# Nanobody design against FilI

The binder covers a mixed surface on the methanogenesis regulatory histidine kinase FilI, where hydrophobic strand residues sit alongside loops and helices bearing aromatic, polar and charged side chains.

Target sequence: RDRLLSASAAASYSLLVNYDIDQIIIDVLQLLGEAVEADRAYIFENQTVDGEVLMSQRYEWTKGEVEPQINNPVLQSLPYHPDSSTFYEIISRGRPYVGLVKDLPESERAYLAPQGIVSILIVPIFVEDRLWGFIGFDDCHRERFWSNGEISVLQVAAGSIGGAFIR

Starting nanobody: DVQLVESGGGLVQPGGSLRLSCAASGFTFSRYAVGWFRQAPGKEREFIGAISGSGGSTYYAVSEKGRFTISRDNSKNTLYLQMNSLRPEDTAVYYCAASYYWTDSYDYDYWGQGTLVTVSS

Modelled complex:
């Protein structure tokens, strides 16, 4: 908990004082991912094409031998499928998405299980009242529950990341 | 039509035990994660713990370690909280809550009205 608060403060400061956004975001993902003891930390960015919102993975940090997903073409221009999945409805309203992959609907398991994810935490990133994307954390080994304290700190960090993307 | 109704609260002496129940109706209980919260007078609502829709995974707040046990019976649409070794600081209104996804402790979709537990000599 103290590790996560310290990591969030350091991440927010780095985002404020540095302008090389790509490298700083990767460093922030490592800092936060290590503090919450995740196996992956990543950022997806939304884009609108012909009125449809699509998500694409832009940044990733992985712990040790965990399989990276940054080069997985399935995670580029991926639709949210709002008619068959409630994921978009949850995060577009500003709520974190927290789940055990085995307990999720099939539509969501289809994208998460092949990545080896056991437990997932997603925190939305808003820029100017729009869902810009999200930051995500995976546990690929345990049916981990993400505490409200961890989630609250990461929501603040997501706000700092959104602020950096405005600049 | 969604209802969550807690029962089993009451007055208990320190060191005693209580079992709270939460009866659910109006939704598919087994698809929802369910949890227990409490609110002491003048304090913020506090997360106690949660159990996944299937019942395969549980999580407890660190402060409740070892004294409370959450379980569910999906055939009876009922969530339980077994509380042992009760202390006066456990005096609170206890709420059950449900979420369609395995979410954090404050964004649950449905809430019960609560049952009062008083721990006093």

The surface includes target V98 and L100 in strand structure, target R95, P96 and E143 through S147 in loops, and target K102, D103, N148, I151 and Q155 in helices. Numbering is sequential along each chain, and residues belong to the binder unless marked as the target's. All structures and outcomes here are computed predictions, not experimental measurements.

## The CDR loops

Design 1 applies G53->T and S57->R in CDR2 and S105->Y in CDR3 to the starting nanobody, which has no reliable pose from which to read contacts. Predicted affinity stays equally poor, and the mutations are dropped.

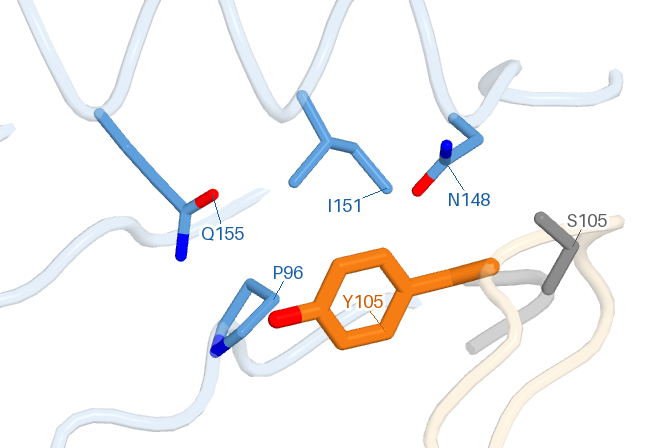
S105->Y is shown near target P96, N148, I151 and Q155, with the old side chain gray, the new one orange and target residues blue. These views use one predicted model apiece and draw its polar contacts as dashes; the discussion ignores those that don't recur across predictions.

Design 2 tries A33->T in CDR1 and S99->D in CDR3. It is expected to bind no better and still lacks a settled pose, so the start remains the working design.

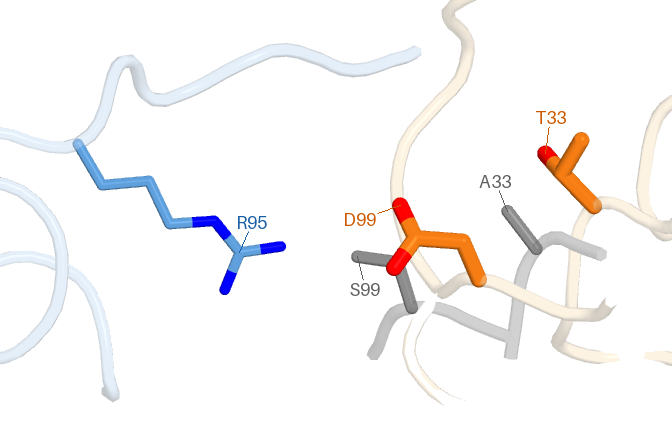
S99->D and A33->T are shown with target R95.

Design 3 combines S52->T, G53->Y and Y59->V in CDR2 with W102->Y in CDR3. Predicted affinity is again just as poor, with no dependable placement, and nothing is kept.

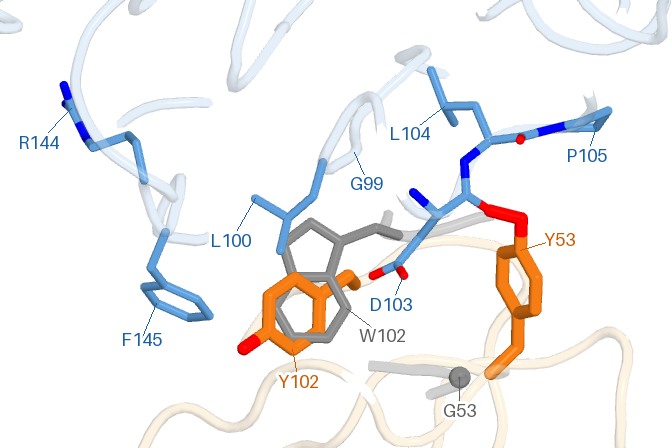
W102->Y and G53->Y are shown with target L100, D103, R144 and F145.

Design 4 joins G53->Y to the CDR3 mutations Y100->R, S105->Y and D107->E. Predicted affinity increases greatly, and this becomes the working design. In the pose that emerges, Y53 rests on target L100, while Y105 lies against target P96, N148, I151 and Q155 and hydrogen-bonds to that glutamine. R100 and E107 make no lasting contact. Tyrosine plausibly suits both patches, but each appeared earlier without benefit, so the combination may be what matters.

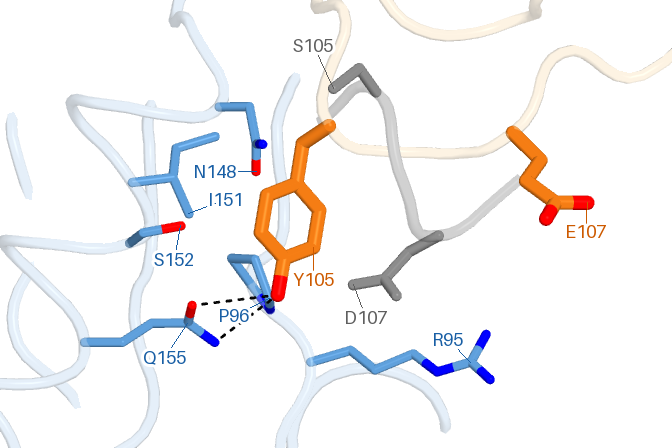
S105->Y and D107->E are shown with target R95, P96, N148, I151 and Q155.

## Position 53 and residues outside the contact surface

Design 5 makes V34->M in CDR1, Y53->D and R100->P. Of the old residues, only Y53 touches the target, at L100. The result is expected to be a weaker binder and is discarded. Its pose becomes uncertain, perhaps because aspartate loses the hydrophobic contact or proline constrains CDR3.

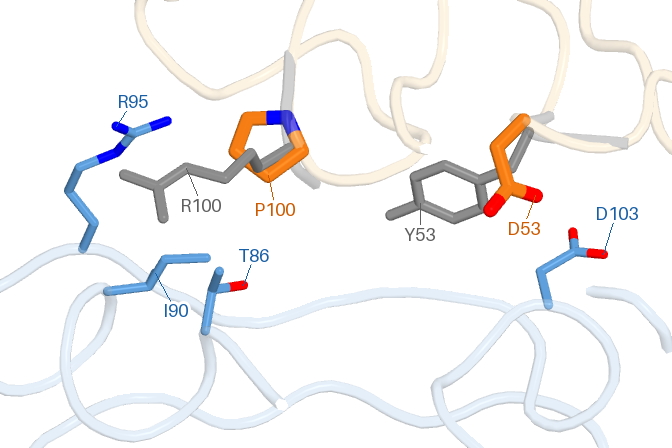
Y53->D and R100->P are shown with target T86, I90, R95 and D103, with the old binder overlaid on the new pose.

Design 6 pairs V34->M with the framework mutation V62->D, neither at a steady contact. Predicted affinity is about unchanged, and the working design stays. The new side chains also remain off the target. Elsewhere, S57 replaces S52 in hydrogen-bonding to target E143, A50 meets target F145, and D104 meets target S147.

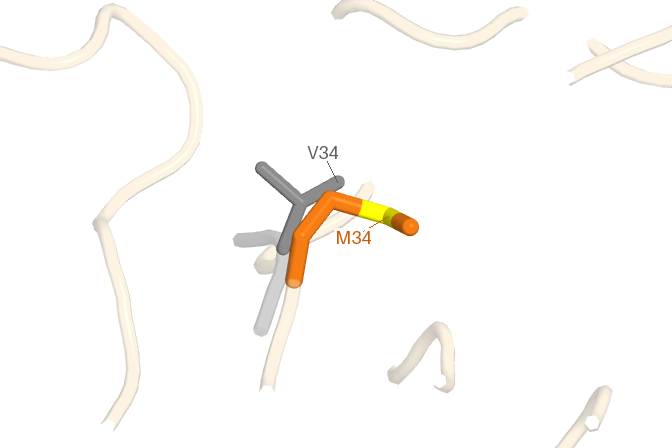
V34->M is shown with no target residue close enough to draw.

Design 7 makes Y53->T and, in CDR3, Y101->L. Y53 rests on target L100, and Y101 grazes target I90 and V98. Predicted affinity increases, and both mutations carry forward. T53 only brushes target K102, as L101 does target V98, so the contacts do not explain the gain.

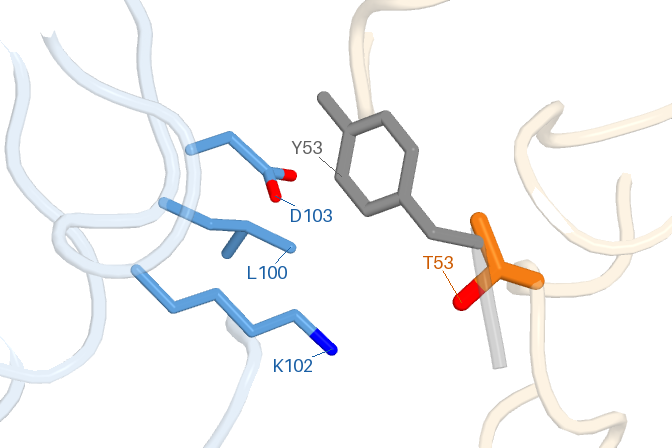
Y53->T is shown with target L100, K102 and D103.

## Around target V98 and the E143 loop

Design 8 introduces T53->D, Y59->F and, in CDR3, T103->V. T53 brushes target K102, and Y59 lies against target F145 and S147. T103 contacts target V98 and hydrogen-bonds to the backbone of target W146. Predicted affinity decreases sharply, and the design is set aside with no reliable pose. Valine resembles threonine in shape but lacks its hydroxyl, so a lost hydrogen bond is a plausible cause, though the other mutations may contribute.

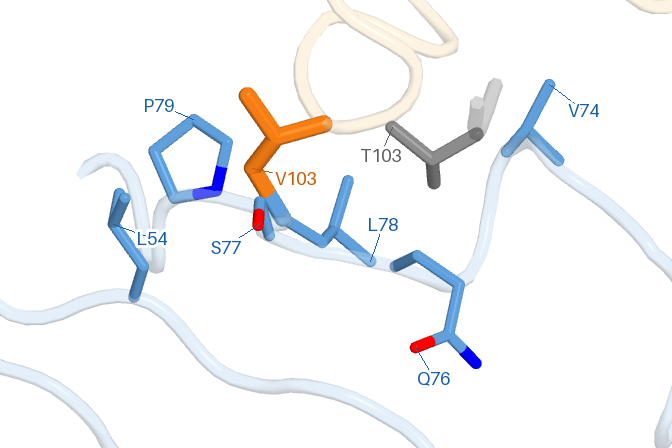
T103->V is shown with target L54, V74, Q76 and L78, with the old binder overlaid on the new pose.

Design 9 makes S57->Y, L101->Y and E107->D. S57 lightly touches target E143, L101 grazes target V98, and E107 has no steady partner. It is expected to bind about equally well and is not kept. Y57 spreads over target R142, E143 and R144, while T53 and S54 gain hydrogen bonds to target D103 and E143, respectively. More contact evidently need not raise predicted affinity.

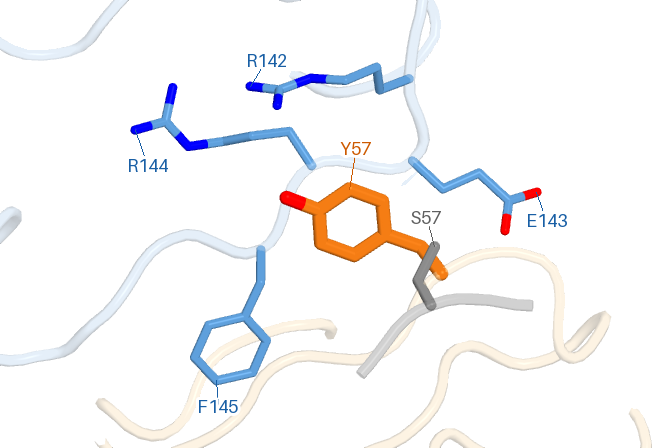
S57->Y is shown with target R142, E143, R144 and F145.

Design 10 changes CDR3 through L101->H, E107->D and D109->E, where only L101 reaches the target, just meeting V98. Predicted affinity holds roughly level, and the working design stands. H101 keeps the same faint contact, suggesting a peripheral position. New hydrogen bonds from T53 to target D103 and S54 to target K102 bring no evident benefit.

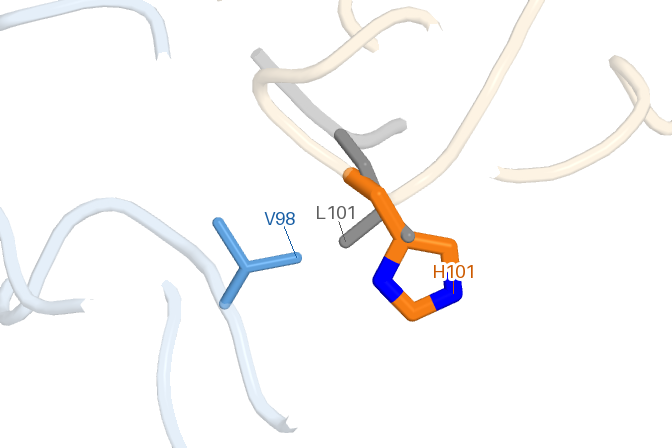
L101->H is shown beside target V98.

Design 11 combines S52->T, L101->Y and E107->D. S52 skims target E143, L101 skims target V98, and E107 is unengaged. Predicted affinity probably decreases, and the mutations are dropped. T52 now sits against target L100, and Y101 grazes target T86, I90 and V98. Since the other two mutations are tolerated in design 9, the added methyl at position 52 is a tentative suspect.

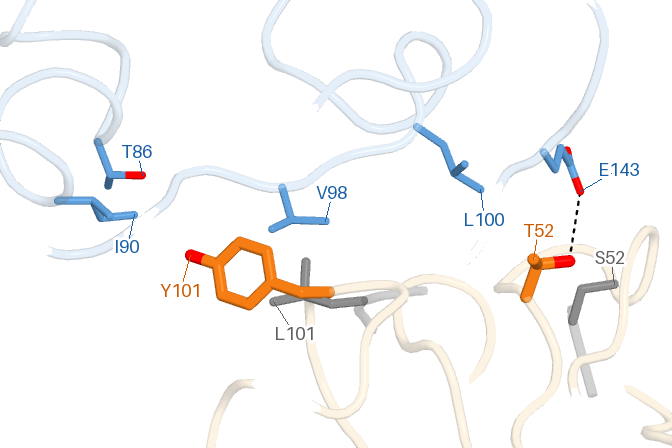
L101->Y and S52->T are shown with target T86, I90, V98, L100 and E143.

## CDR3 and the surface from target F145 to Q155

Design 12 makes L101->Y, beside target V98, and Y105->W, replacing the tyrosine that contacts target P96, N148, I151 and Q155. It is expected to be a weaker binder, with some doubt, and is not adopted. W105 retains the other partners but loses the contact and hydrogen bond with target Q155, while Y101 still only grazes target V98. This suggests that the hydroxyl of Y105 is useful.

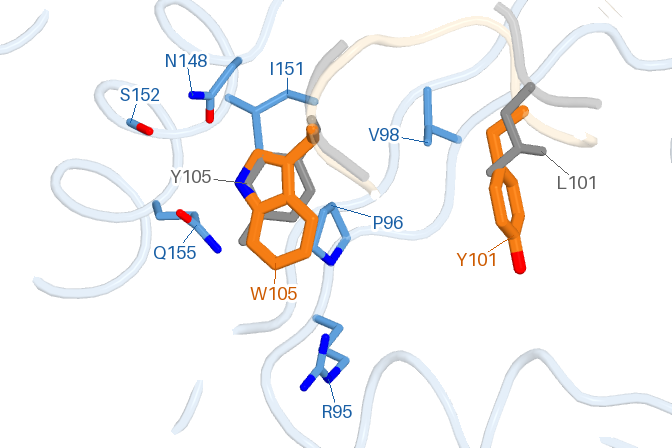
Y105->W and L101->Y are shown with target P96, V98, N148, I151 and Q155.

Design 13 brings together V34->M and V62->D, both off the interface, and L101->Y, at the light contact with target V98. It is expected to be a stronger binder and becomes the working design. Contacts at the mutated positions are unchanged, but T53, S54 and S57 gain hydrogen bonds to target D103, K102 and E143, respectively. CDR2 may be better seated, although each bond also appears in designs that do not improve.

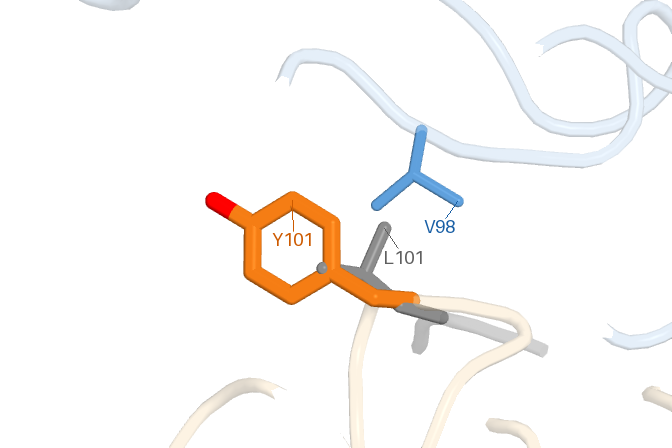
L101->Y is shown beside target V98.

Design 14 makes A50->S and Y59->L in CDR2 and W102->I and D104->Q in CDR3. All the old residues touch target F145, A50 only faintly. W102 also meets target L100 and hydrogen-bonds to the backbone of target E143, while D104 bonds to the backbone of target N148. Predicted affinity decreases greatly, and the design is rejected. No dependable pose remains, possibly because aromatic packing and backbone bonds are disturbed together.

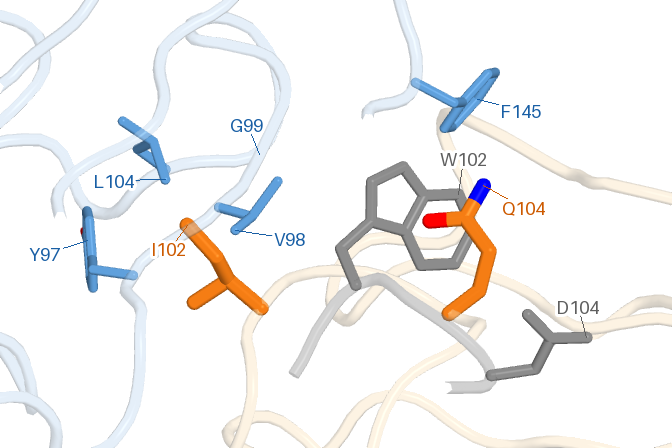
W102->I and D104->Q are shown with target Y97, V98, L104 and F145, with the old binder overlaid on the new pose.

Design 15 carries T53->E, Y59->F, T103->I and D104->T. T53 hydrogen-bonds to target D103, Y59 contacts target F145, and T103 and D104 bond to the backbone at target W146 and N148. It is expected to be a far weaker binder and is discarded. The pose is again unresolved. As in design 8, positions 59 and 103 lose their hydroxyls and position 53 turns acidic, so these possible causes cannot be separated.

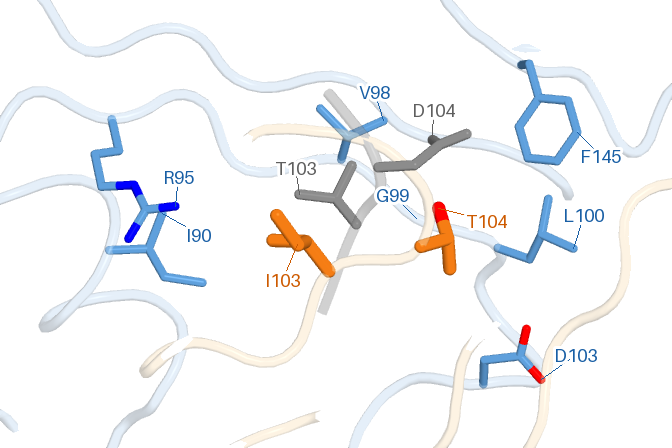
D104->T and T103->I are shown with target V98, L100, D103 and F145, with the old binder overlaid on the new pose.

## The charged pair at target K102 and D103

Design 16 makes R31->S and A33->H in CDR1, along with T53->D and R100->Q. Only T53 has a steady partner beforehand, target D103. Predicted affinity increases, and all four mutations enter the working design. H33 hydrogen-bonds to target D103, Q100 brushes it, and S31 stays clear. D53 forms a salt bridge with target K102, despite lying near the like charge of target D103. S54 loses its bond to that lysine, and some CDR3 packing shifts.

The new polar pairings may outweigh the repulsion. D53 also occurs in designs 5 and 8, so either its value depends on context or other mutations cause those losses.

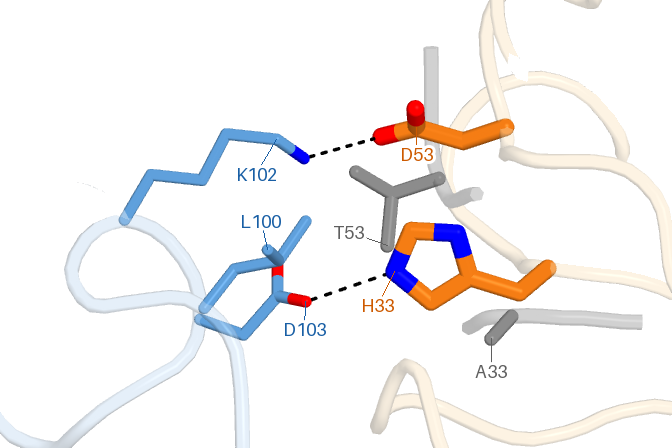
T53->D and A33->H are shown with target L100, K102 and D103.

## CDR3 along the target backbone

Design 17 makes Q100->K and Y106->W. Q100 grazes target D103, while Y106 lies against target R95 and V98 and hydrogen-bonds to the backbone of target P96 and V98. Predicted affinity is essentially unchanged, and the working design is retained. K100 remains a marginal contact, and W106 rests on target R95 and P96 without the hydrogen bonds. Its larger ring may compensate for their loss.

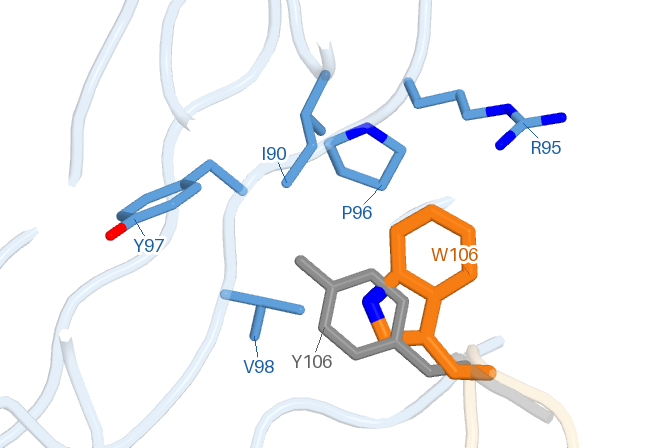
Y106->W is shown with target I90, R95, P96, Y97 and V98.

Design 18 makes D104->L alone. D104 contacts target F145, S147 and N148 and hydrogen-bonds to that asparagine's backbone. Predicted affinity decreases steeply, and the mutation is dropped. The binder adopts a different pose, with L104 against target D103 and P105 and a backbone hydrogen bond to that aspartate. The original arrangement likely relies on a short hydrogen-bond acceptor that leucine's side chain cannot supply.

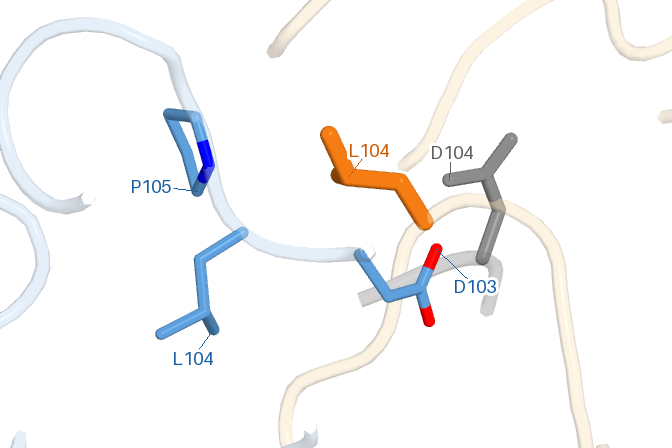
D104->L is shown with target D103, L104 and P105, with the old binder overlaid on the new pose.

## The whole interface

Design 16 is the best overall. It has a confidently modelled interface and is expected to be a far stronger binder than the start. It carries R31->S, A33->H, V34->M, G53->D, V62->D, Y100->Q, S105->Y and D107->E.

Final sequence: DVQLVESGGGLVQPGGSLRLSCAASGFTFSSYHMGWFRQAPGKEREFIGAISDSGGSTYYADSEKGRFTISRDNSKNTLYLQMNSLRPEDTAVYYCAASQYWTDYYEYDYWGQGTLVTVSS

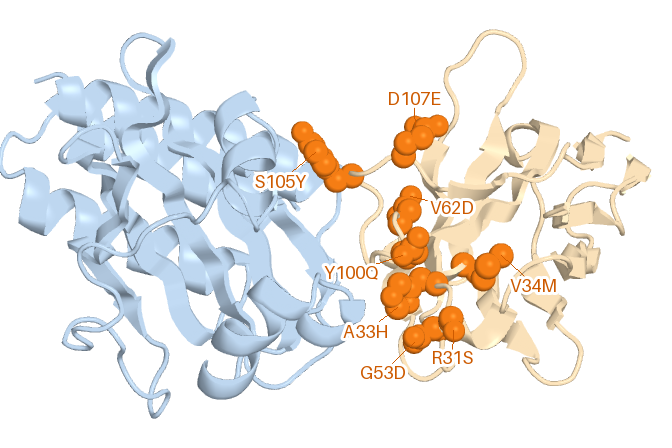
The final complex is shown with the target pale blue, the binder pale orange and side chains that differ from the start as orange spheres.

The predictions favor an interface carried by CDR3 positions 102 to 106, with aromatic rings flanking short polar residues. W102 covers target L100 and F145, while T103 and D104 hydrogen-bond to the target backbone. Position 105 probably prefers tyrosine, which reaches target Q155, whereas position 106 appears to accept tyrosine or tryptophan.

Around this core, the predictions favor F47, A50 and Y59 against target F145, with polar partners such as H33 and D53 for target D103 and K102. Positions 57 and 101 tolerate variety. The clearest change to avoid is a hydrophobic side chain such as leucine at 104. Designs with several mutations also argue, less directly, against nonpolar residues at 103, losing the rings at 59 and 102, and threonine at 52.